# Mutating a helical minibinder against a beta-ketoacyl synthase N-terminal domain protein

The binder covered a surface formed mainly by two helical stretches and the adjacent loops of a beta-ketoacyl synthase N-terminal domain-containing protein from Gammaproteobacteria. All structures and binding effects described here were inferred by computation, not observed in experiments.

Target sequence: MFSVVQHYELTLDANSTDKMLKQQLKQQLPRMPRRMDRLALLTLLLALPFRGQLASRCGIYLAADYPSLANMYALLDTVIVQQQLPKPFEFVNSVSNAASFYAAQMLNLDGPNVFIGAGSEPWQPLAELAYADLHCDIVPEALLIRCLQGNNQLSGQAVHLRPGHWQPKNWQFSDFATAAR

Starting binder, with 73 residues and three helices: SFLELFDLNDPEDVQAFKIFAQLSAFSGNAEAVKAQIDFIKEKLDSGEVKDKKHRKIHKKVVRVLEKKYKFLQ

Predicted complex (target, then binder):
């Protein structure tokens, strides 16, 4: 299924302010979009270690804790009632992808970008979405990002994938991190 | 993995897989999967989805969701 090129993870104190995150980003990015929310800031912090290492058509696949039955029914309505099928080069638009869009913009990526509201087990759906695009040659590479906001921590995990022969055993981040060279 | 139930060399199966995978992001439990199945079946049975290609794709999605439902029980 995959070749794992690199992984990255980040843990910050939950008391980290948006100002602190913006200051950290400004040291690495001379120009940033205004009005980035906390999810967008964390997504950029997780994506930056991959800057300059990604093909321009690399896809971005973002998961965050945003579980909502309303968003699930919005997707069902779009696909079934509005009869919008995914094009070969795209996913169905569902929830705002501003965070993944800002990351794509800052890394000069013009491939697909997808946001999913994942539950506790995000890595299988993220990786399966990326595999479909890698297998169909829609993207040469994929960047998978999971953002986590806990009571005491702000954290996230990222994985850079190419096509290859490796398959995750348990579909957990640790499988990808162990497979990275 | 439910990926094996799709032929990714078939464009209609790729469309069905993309729908299934995006839906799977919202469902870690059998109740959510059942809600997805019931919603799609209702729209297929009501005649609201008339296009043969759309019907074929959505029937495939339902078949895979039903296997996921059994797995979660």
């Amino acid at each position: 299924m995959f070749s794992v090129v690199q992984h990255y993870e980040l843990t910050l104190d939950a008391n980290s302010t948006d100002k602190m995150l913006k200051q950290q980003l400004k040291q690495q990015l001379p120009r940033m979009p205004r009005r980035m929310d906390r999810l967008a800031l964390l997504t950029l912090l997780l994506a930056l270690p991959f800057r300059g290492q990604l093909a321009s058509r690399c896809g971005i696949y973002l998961a965050a804790d945003y579980p909502s039955l309303a968003n699930m029914y919005a997707l069902l309505d779009t696909v079934i009632v509005q009869q919008q099928l995914p094009k070969p080069f795209e996913f169905v638009n569902s929830v705002s992808n501003a965070a993944s869009f800002y990351a794509a913009q800052m890394l000069n990526l013009d491939g697909p970008n997808v946001f999913i509201g994942a539950g506790s087990e995000p890595w299988q759906p993220l990786a399966e979405l990326a595999y479909a695009d890698l297998h169909c040659d829609i993207v040469p590479e994929a960047l998978l990002i999971r953002c986590l906001q806990g009571n005491n921590q702000l954290s996230g995990q990222a994985v850079h994938l190419r096509p290859g022969h490796w398959q995750p055993k348990n579909w957990q981040f640790s499988d990808f991190a162990t497979a990275a060279r | 993995s439910f990926l094996e139930l799709f032929d990714l060399n078939d464009p209609e199966d790729v469309q069905a897989f993309k729908i299934f995978a995006q839906l799977s992001a919202f469902s870690g439990n059998a109740e959510a999967v059942k809600a997805q199945i019931d919603f799609i079946k209702e729209k297929l049975d009501s005649g609201e989805v008339k296009d043969k290609k759309h019907r074929k794709i959505h029937k495939k999605v339902v078949r895979v969701l039903e296997k996921k439902y059994k797995f979660l029980q």

On the target, one helical stretch presented M72, L75, L76, V79 and I80, followed by a loop bearing Q83, L85 and P86. The other presented E128, L129, Y131, A132, D133 and H135. The binder's helix 1 spanned both, helices 2 and 3 lay against the first stretch and its loop, and the N-terminal loop reached the second. Each round introduced binder mutations into the best design so far and was compared with that design.

## Helix 1 and the flanking contacts

Round 1 combined Q15L, F17H, K18M and F39W, and predicted binding was much weaker. No reliable complex emerged. Binder Q15 had hydrogen-bonded to the backbone of target P86, and binder K18 had formed a salt bridge with target D133. Leucine and methionine can supply neither interaction, a plausible cost, although both phenylalanines had also packed against the target. The starting design was retained.

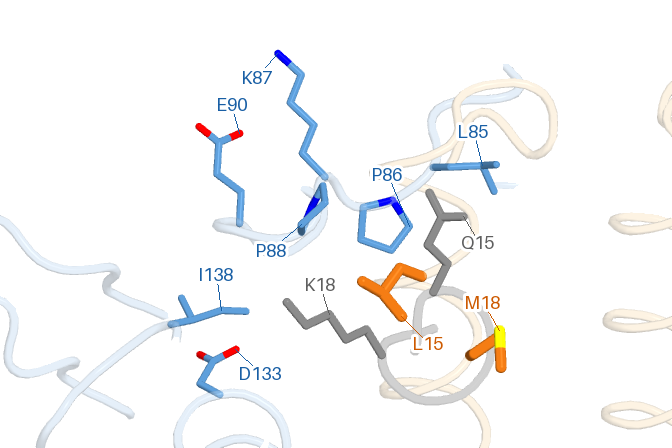
Binder K18M and Q15L overlaid on the earlier pose near target L85, P86 and D133, with old side chains gray, new ones orange and target residues blue. The close-ups each come from a single predicted structure, whose polar contacts are dashed; only those that persist from model to model count as bonds in the text.

In round 2, N9D, Q22M, A32V and R63E were predicted to improve binding. In helix 1, M22 gave up glutamine's hydrogen bond to the backbone of target V92, but kept its contact with target F91 and reached L75 and L129, nonpolar partners suited to a flexible, hydrophobic side chain. Binder D9 gained a hydrogen bond to target H135, V32 settled against target M72, and position 63 stayed out of steady contact. A few contacts shifted elsewhere, including the loss of a bond from binder S1 to target E128. No single mutation could be credited, and all four were carried forward.

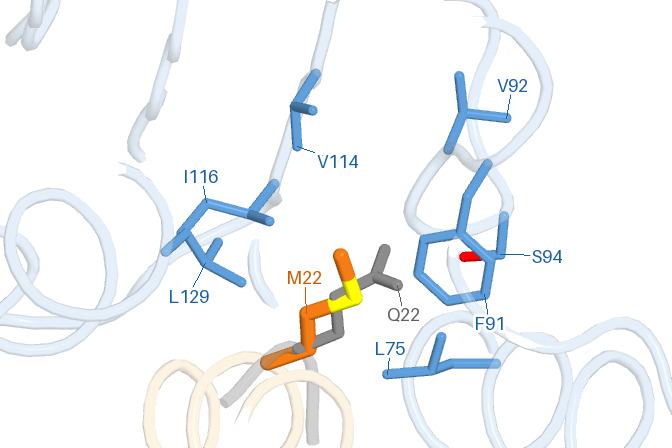
Binder Q22M among target L75, F91, V92 and L129.

With L8N, F26I, V49Y and D51E in round 3, computed binding went down sharply, and the variant could not be placed with confidence. Binder L8 had rested on target Y131 and H135, F26 on target N71, M72 and L75, and V49 on target I80, while D51 only grazed target Q83. A polar asparagine and the loss of a ring may both have reduced hydrophobic coverage. The round 2 design stayed.

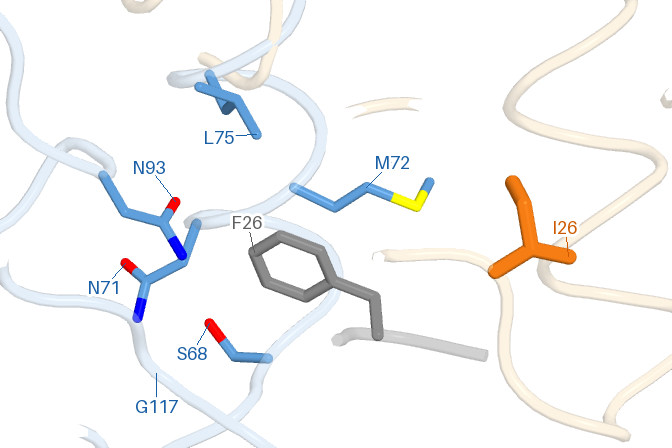
Binder F26I overlaid on the earlier pose beside target N71, M72 and L75.

## Helix 3 and the two ends of the interface

Round 4 tested H54Y alone, which left predicted binding essentially unchanged. Like histidine, the tyrosine in helix 3 packed against target Q83 and L85 and hydrogen-bonded to the Q83 backbone. Either polar aromatic residue apparently served here, and H54 was kept.

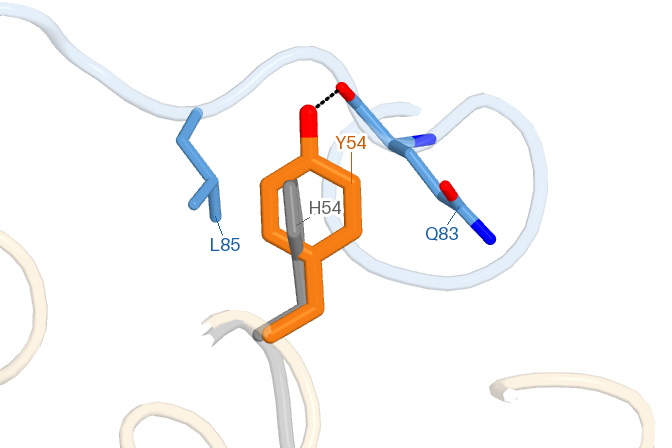
Binder H54Y next to target Q83 and L85.

L3V, F26H, I57E and H58I, introduced in round 5, were predicted to impair binding severely. The model gave no dependable pose. Binder L3 had covered target M1 and Y131, I57 had met target L85, and H58 had met target V79 and I80. Putting a charge opposite L85 and a more polar ring at position 26 could each have been costly. None of these mutations was adopted.

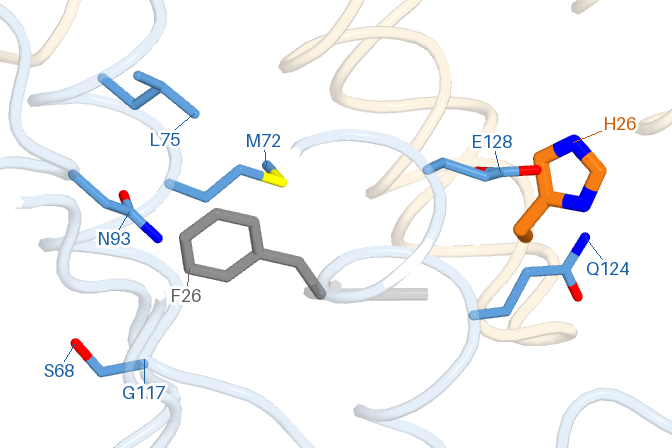
Binder F26H overlaid on the earlier pose near target M72, L75 and G117.

Round 6 brought K18V, I19L, V32L and K50R, and predicted binding was again far weaker, with the binder's position unresolved. Binder K18 had laid its long stem against target P86, L129 and A132 while pairing its charge with D133. Valine has neither that reach nor that charge. The other substitutions were milder, though I19 had packed on target V79 and P86, and V32 on target M72. The set was discarded.

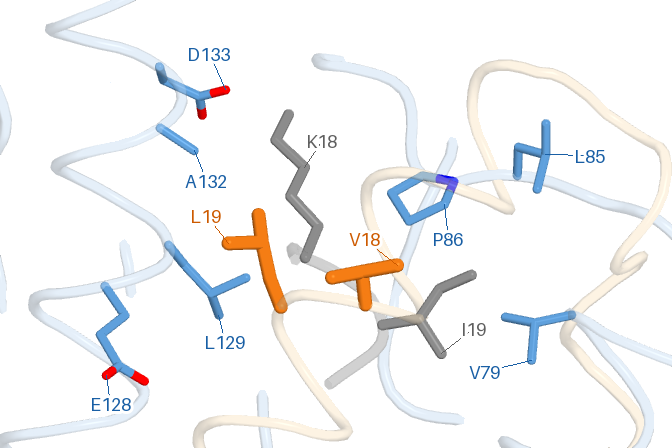
Binder K18V and I19L overlaid on the earlier pose near target V79, P86, L129 and D133.

In round 7, D9L, S24D, F26I and Q36I lowered computed binding greatly and yielded no trustworthy complex. Leucine could not keep the bond from binder D9 to target H135, and S24D put an acid near target E128, where repulsion was possible. Binder F26 and Q36 had both contacted target M72, so that patch was altered too. The round 2 design remained the best so far.

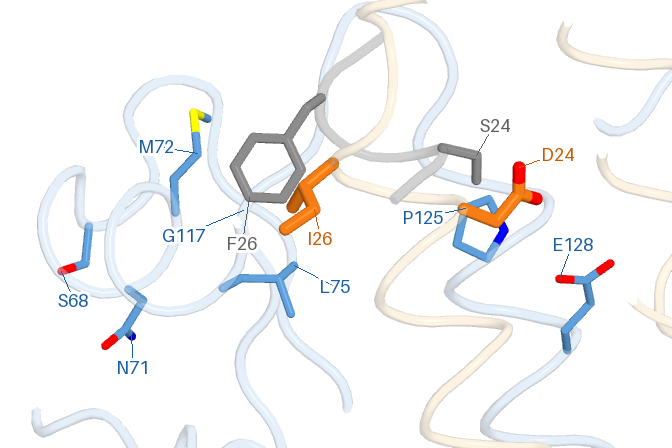
Binder F26I and S24D with target M72, L75, P125 and E128.

## Facing the target helix from N71 to V81

The single mutation K43F in round 8 was predicted to weaken binding drastically. No convincing pose was found, and it was rejected. Binder K43, in helix 2, had packed against target I80 and V81. Although these are hydrophobic, the site seemed to favor a long, flexible chain, whose charged tip can remain in water, over a rigid ring.

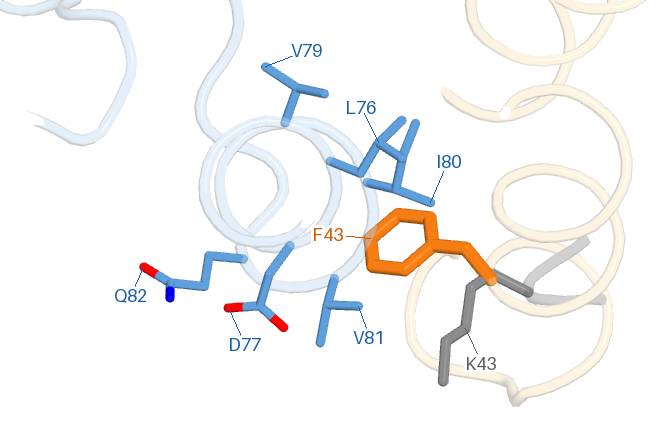
Binder K43F overlaid on the earlier pose beside target I80 and V81.

Round 9 made only F26K, and computed binding fell steeply, leaving the binding mode uncertain. This isolated the contribution of binder position 26. Phenylalanine's flat, nonpolar ring probably fitted against target N71, M72 and L75 in a way that a thin, charged lysine could not, consistent with the earlier sets containing isoleucine or histidine. F26 was retained.

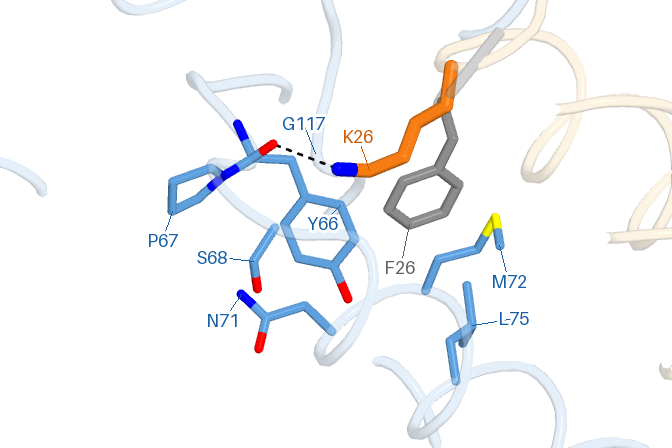
Binder F26K near target P67, N71, M72 and L75.

For Q15E, L23Y, F26H and H54R in round 10, predicted binding was much weaker and no arrangement was well supported. Besides replacing F26, the set removed the amide through which binder Q15 could bond to the target P86 backbone. It also put a bulkier residue where L23 had met target L75 and L76, and removed the H54 ring from target Q83 and L85. The effects could not be separated, and none of the changes was kept.

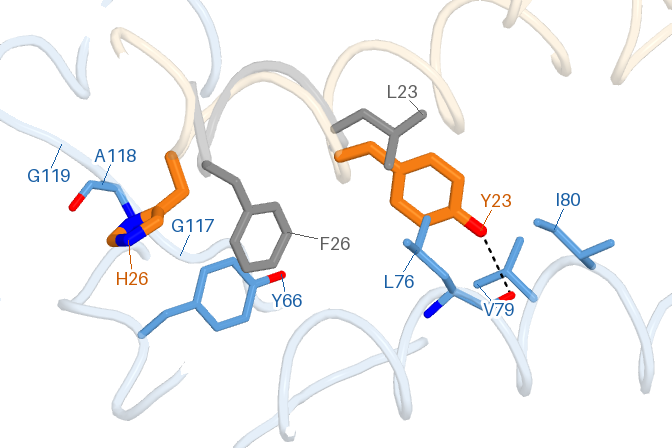
Binder F26H and L23Y with target Y66, L76, V79 and G117.

## The rim at target H135 and L85

Round 11 introduced L8H, which was predicted to impair binding. The histidine still packed against target Y131 and H135, but the neighboring binder D9 lost its hydrogen bond to H135. Nonpolar leucine may have seated this loop better than a polar residue, and it was kept.

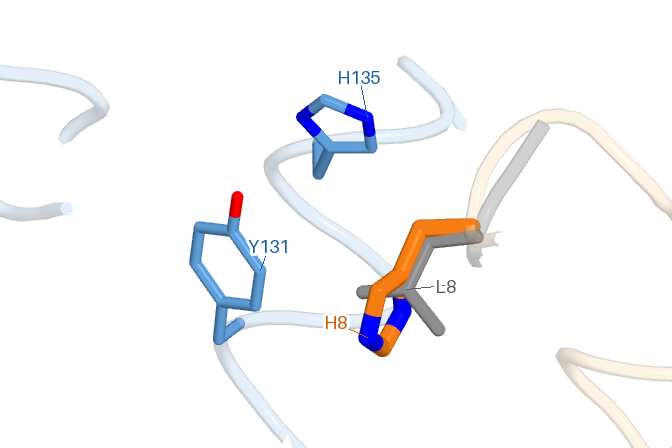
Binder L8H against target Y131 and H135.

With K53R in round 12, computed binding went up. The lysine in helix 3 had made no persistent target contact, and the arginine only brushed target L85, so the contacts did little to explain the gain. This variant became the best design so far.

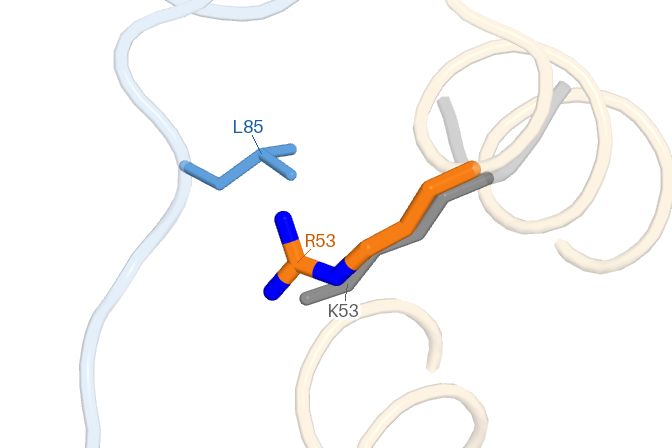
Binder K53R near target L85.

Round 13 combined S24V, R53K, H54R and H58Y, which were predicted to weaken binding greatly. The complex could not be modelled reliably. The set undid the preceding mutation, enlarged a residue near target P125 and E128, and replaced both histidines of helix 3, which had packed on target I80, Q83 and L85. Disturbing that edge was a possible cause. The round 12 design stood.

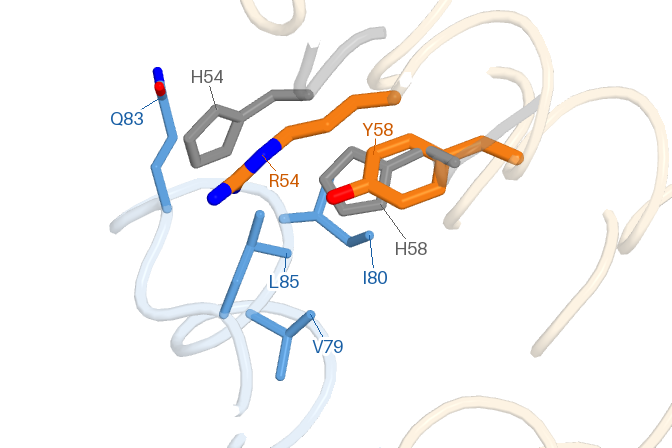
Binder H54R and H58Y overlaid on the earlier pose near target V79, I80, Q83 and L85.

Q15E was tested alone in round 14, and predicted binding was far weaker. Binder Q15 had packed against target L85, whereas glutamate held no lasting contact. The two are similar in size, but a carboxylate is costly to shield from water and cannot donate a hydrogen bond to a backbone carbonyl such as that of target P86. A need for a neutral donor would also fit the earlier Q15L set. Glutamine was retained.

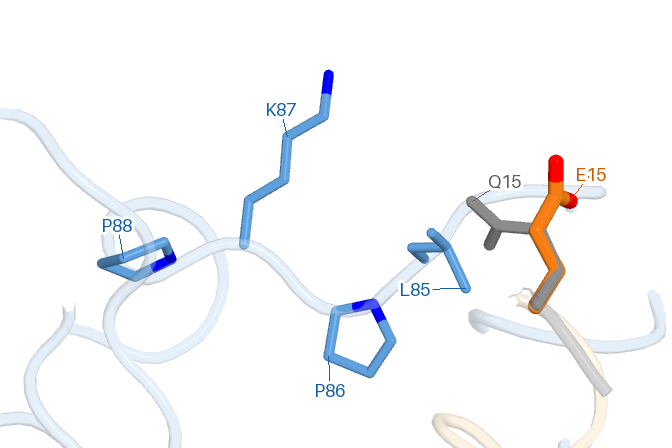
Binder Q15E beside target L85, P86 and K87.

## Packing across the two target helices

In round 15, L3M, L5E, F39Y and K56R were predicted to strengthen binding. Binder M3 kept leucine's contacts with target M1 and Y131 and also reached E128. Y39, in helix 2, preserved aromatic packing on target Y73, L76 and I80 but no longer met V81. Positions 5 and 56 had no steady target contact before or after. These small shifts did not identify the source of the gain, and all four mutations were carried forward.

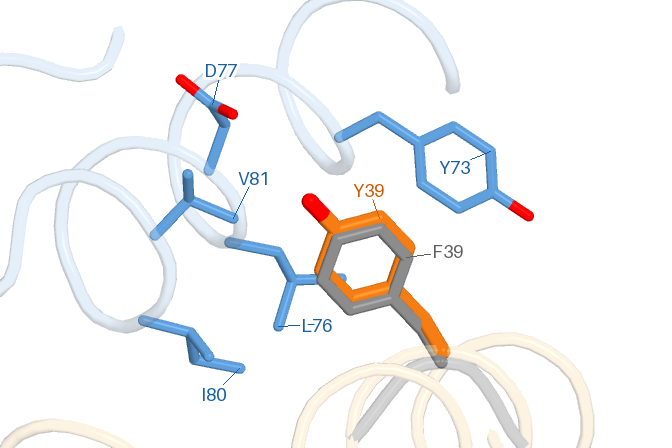
Binder F39Y against target Y73, L76 and I80.

Round 16 made A21N, F26Y, K43N and I57E, and computed binding dropped substantially. Binder Y26 kept the ring's packing and added a hydrogen bond to the backbone of target G117, while N21 reached target P125. However, the shorter N43 lost target V81, and E57 lost target L85. Binder Q15 also detached from target L85 and P86, and K18 from P86. Losses along that loop may have outweighed the new contacts, and the round 15 design was kept.

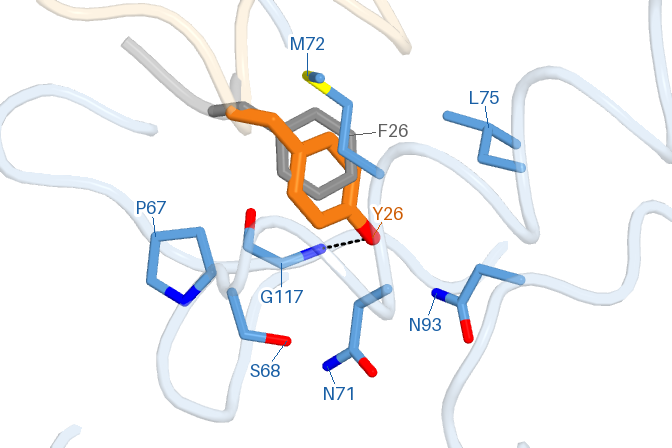
Binder F26Y among target P67, M72, L75 and G117.

M3L, M22Q, Q36M and H58Y in round 17 were predicted to impair binding heavily. Binder Q22 regained its bond to the target V92 backbone and met F91, but lost methionine's contacts with target L75, P86 and I116. L3 retained only target Y131, and K18 left target L129 and A132. M36 still met target M72, and Y58 gained a bond to the target V79 backbone. The added hydrogen bonds apparently did not offset the lost packing, and the set was dropped.

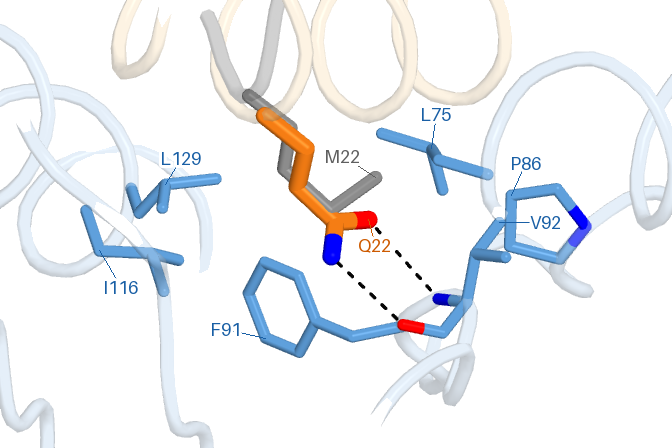
Binder M22Q among target L75, P86, V92, I116 and L129.

After K18T, I19V, E48D and H54Y in round 18, predicted binding was far weaker, with no credible pose. Threonine could not replace the salt bridge from binder K18 to target D133, and valine offered less surface to target V79 and P86. Binder E48 had been peripheral, and H54Y had been neutral alone, making the helix 1 changes the likelier causes. They were all discarded.

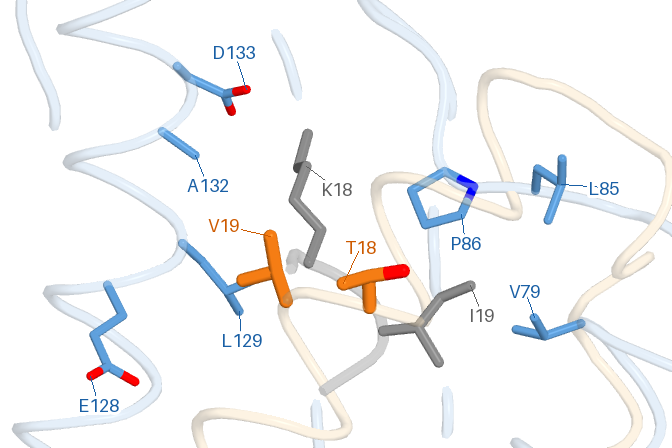
Binder K18T and I19V overlaid on the earlier pose near target V79, P86, L129 and D133.

## The interface as a whole

The best design overall came from round 15 and carried L3M, L5E, N9D, Q22M, A32V, F39Y, K53R, K56R and R63E. Its predicted binding was much stronger than that of the starting design, and its interface was modelled with confidence.

Final binder sequence: SFMEEFDLDDPEDVQAFKIFAMLSAFSGNAEVVKAQIDYIKEKLDSGEVKDKRHRRIHKKVVEVLEKKYKFLQ

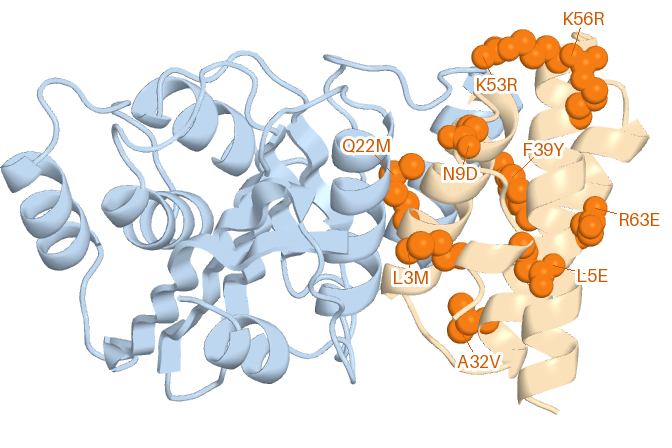
The whole final complex, with the target pale blue, the binder pale orange and side chains that differ from the start as orange spheres.

Single mutations gave the clearest guidance. The predictions favored phenylalanine at binder position 26 against target N71, M72 and L75, a neutral amide at 15 beside target L85 and P86, a flexible lysine at 43 over target I80 and V81, and leucine at 8 on target Y131 and H135. Arginine was preferred to lysine at 53, and histidine and tyrosine served equally at 54.

Less directly, the combined mutations favored lysine at binder position 18 for target D133, methionine at 22 among target L75, I116 and L129, and isoleucine at 57 against target L85. They were also consistent with methionine at 3, aspartate at 9 for target H135, and tyrosine at 39 over target Y73, L76 and I80. The predictions argued against charges at 15, 26 or 57, phenylalanine at 43, uncharged replacements at 18, and new hydrogen bonds gained at the expense of hydrophobic packing.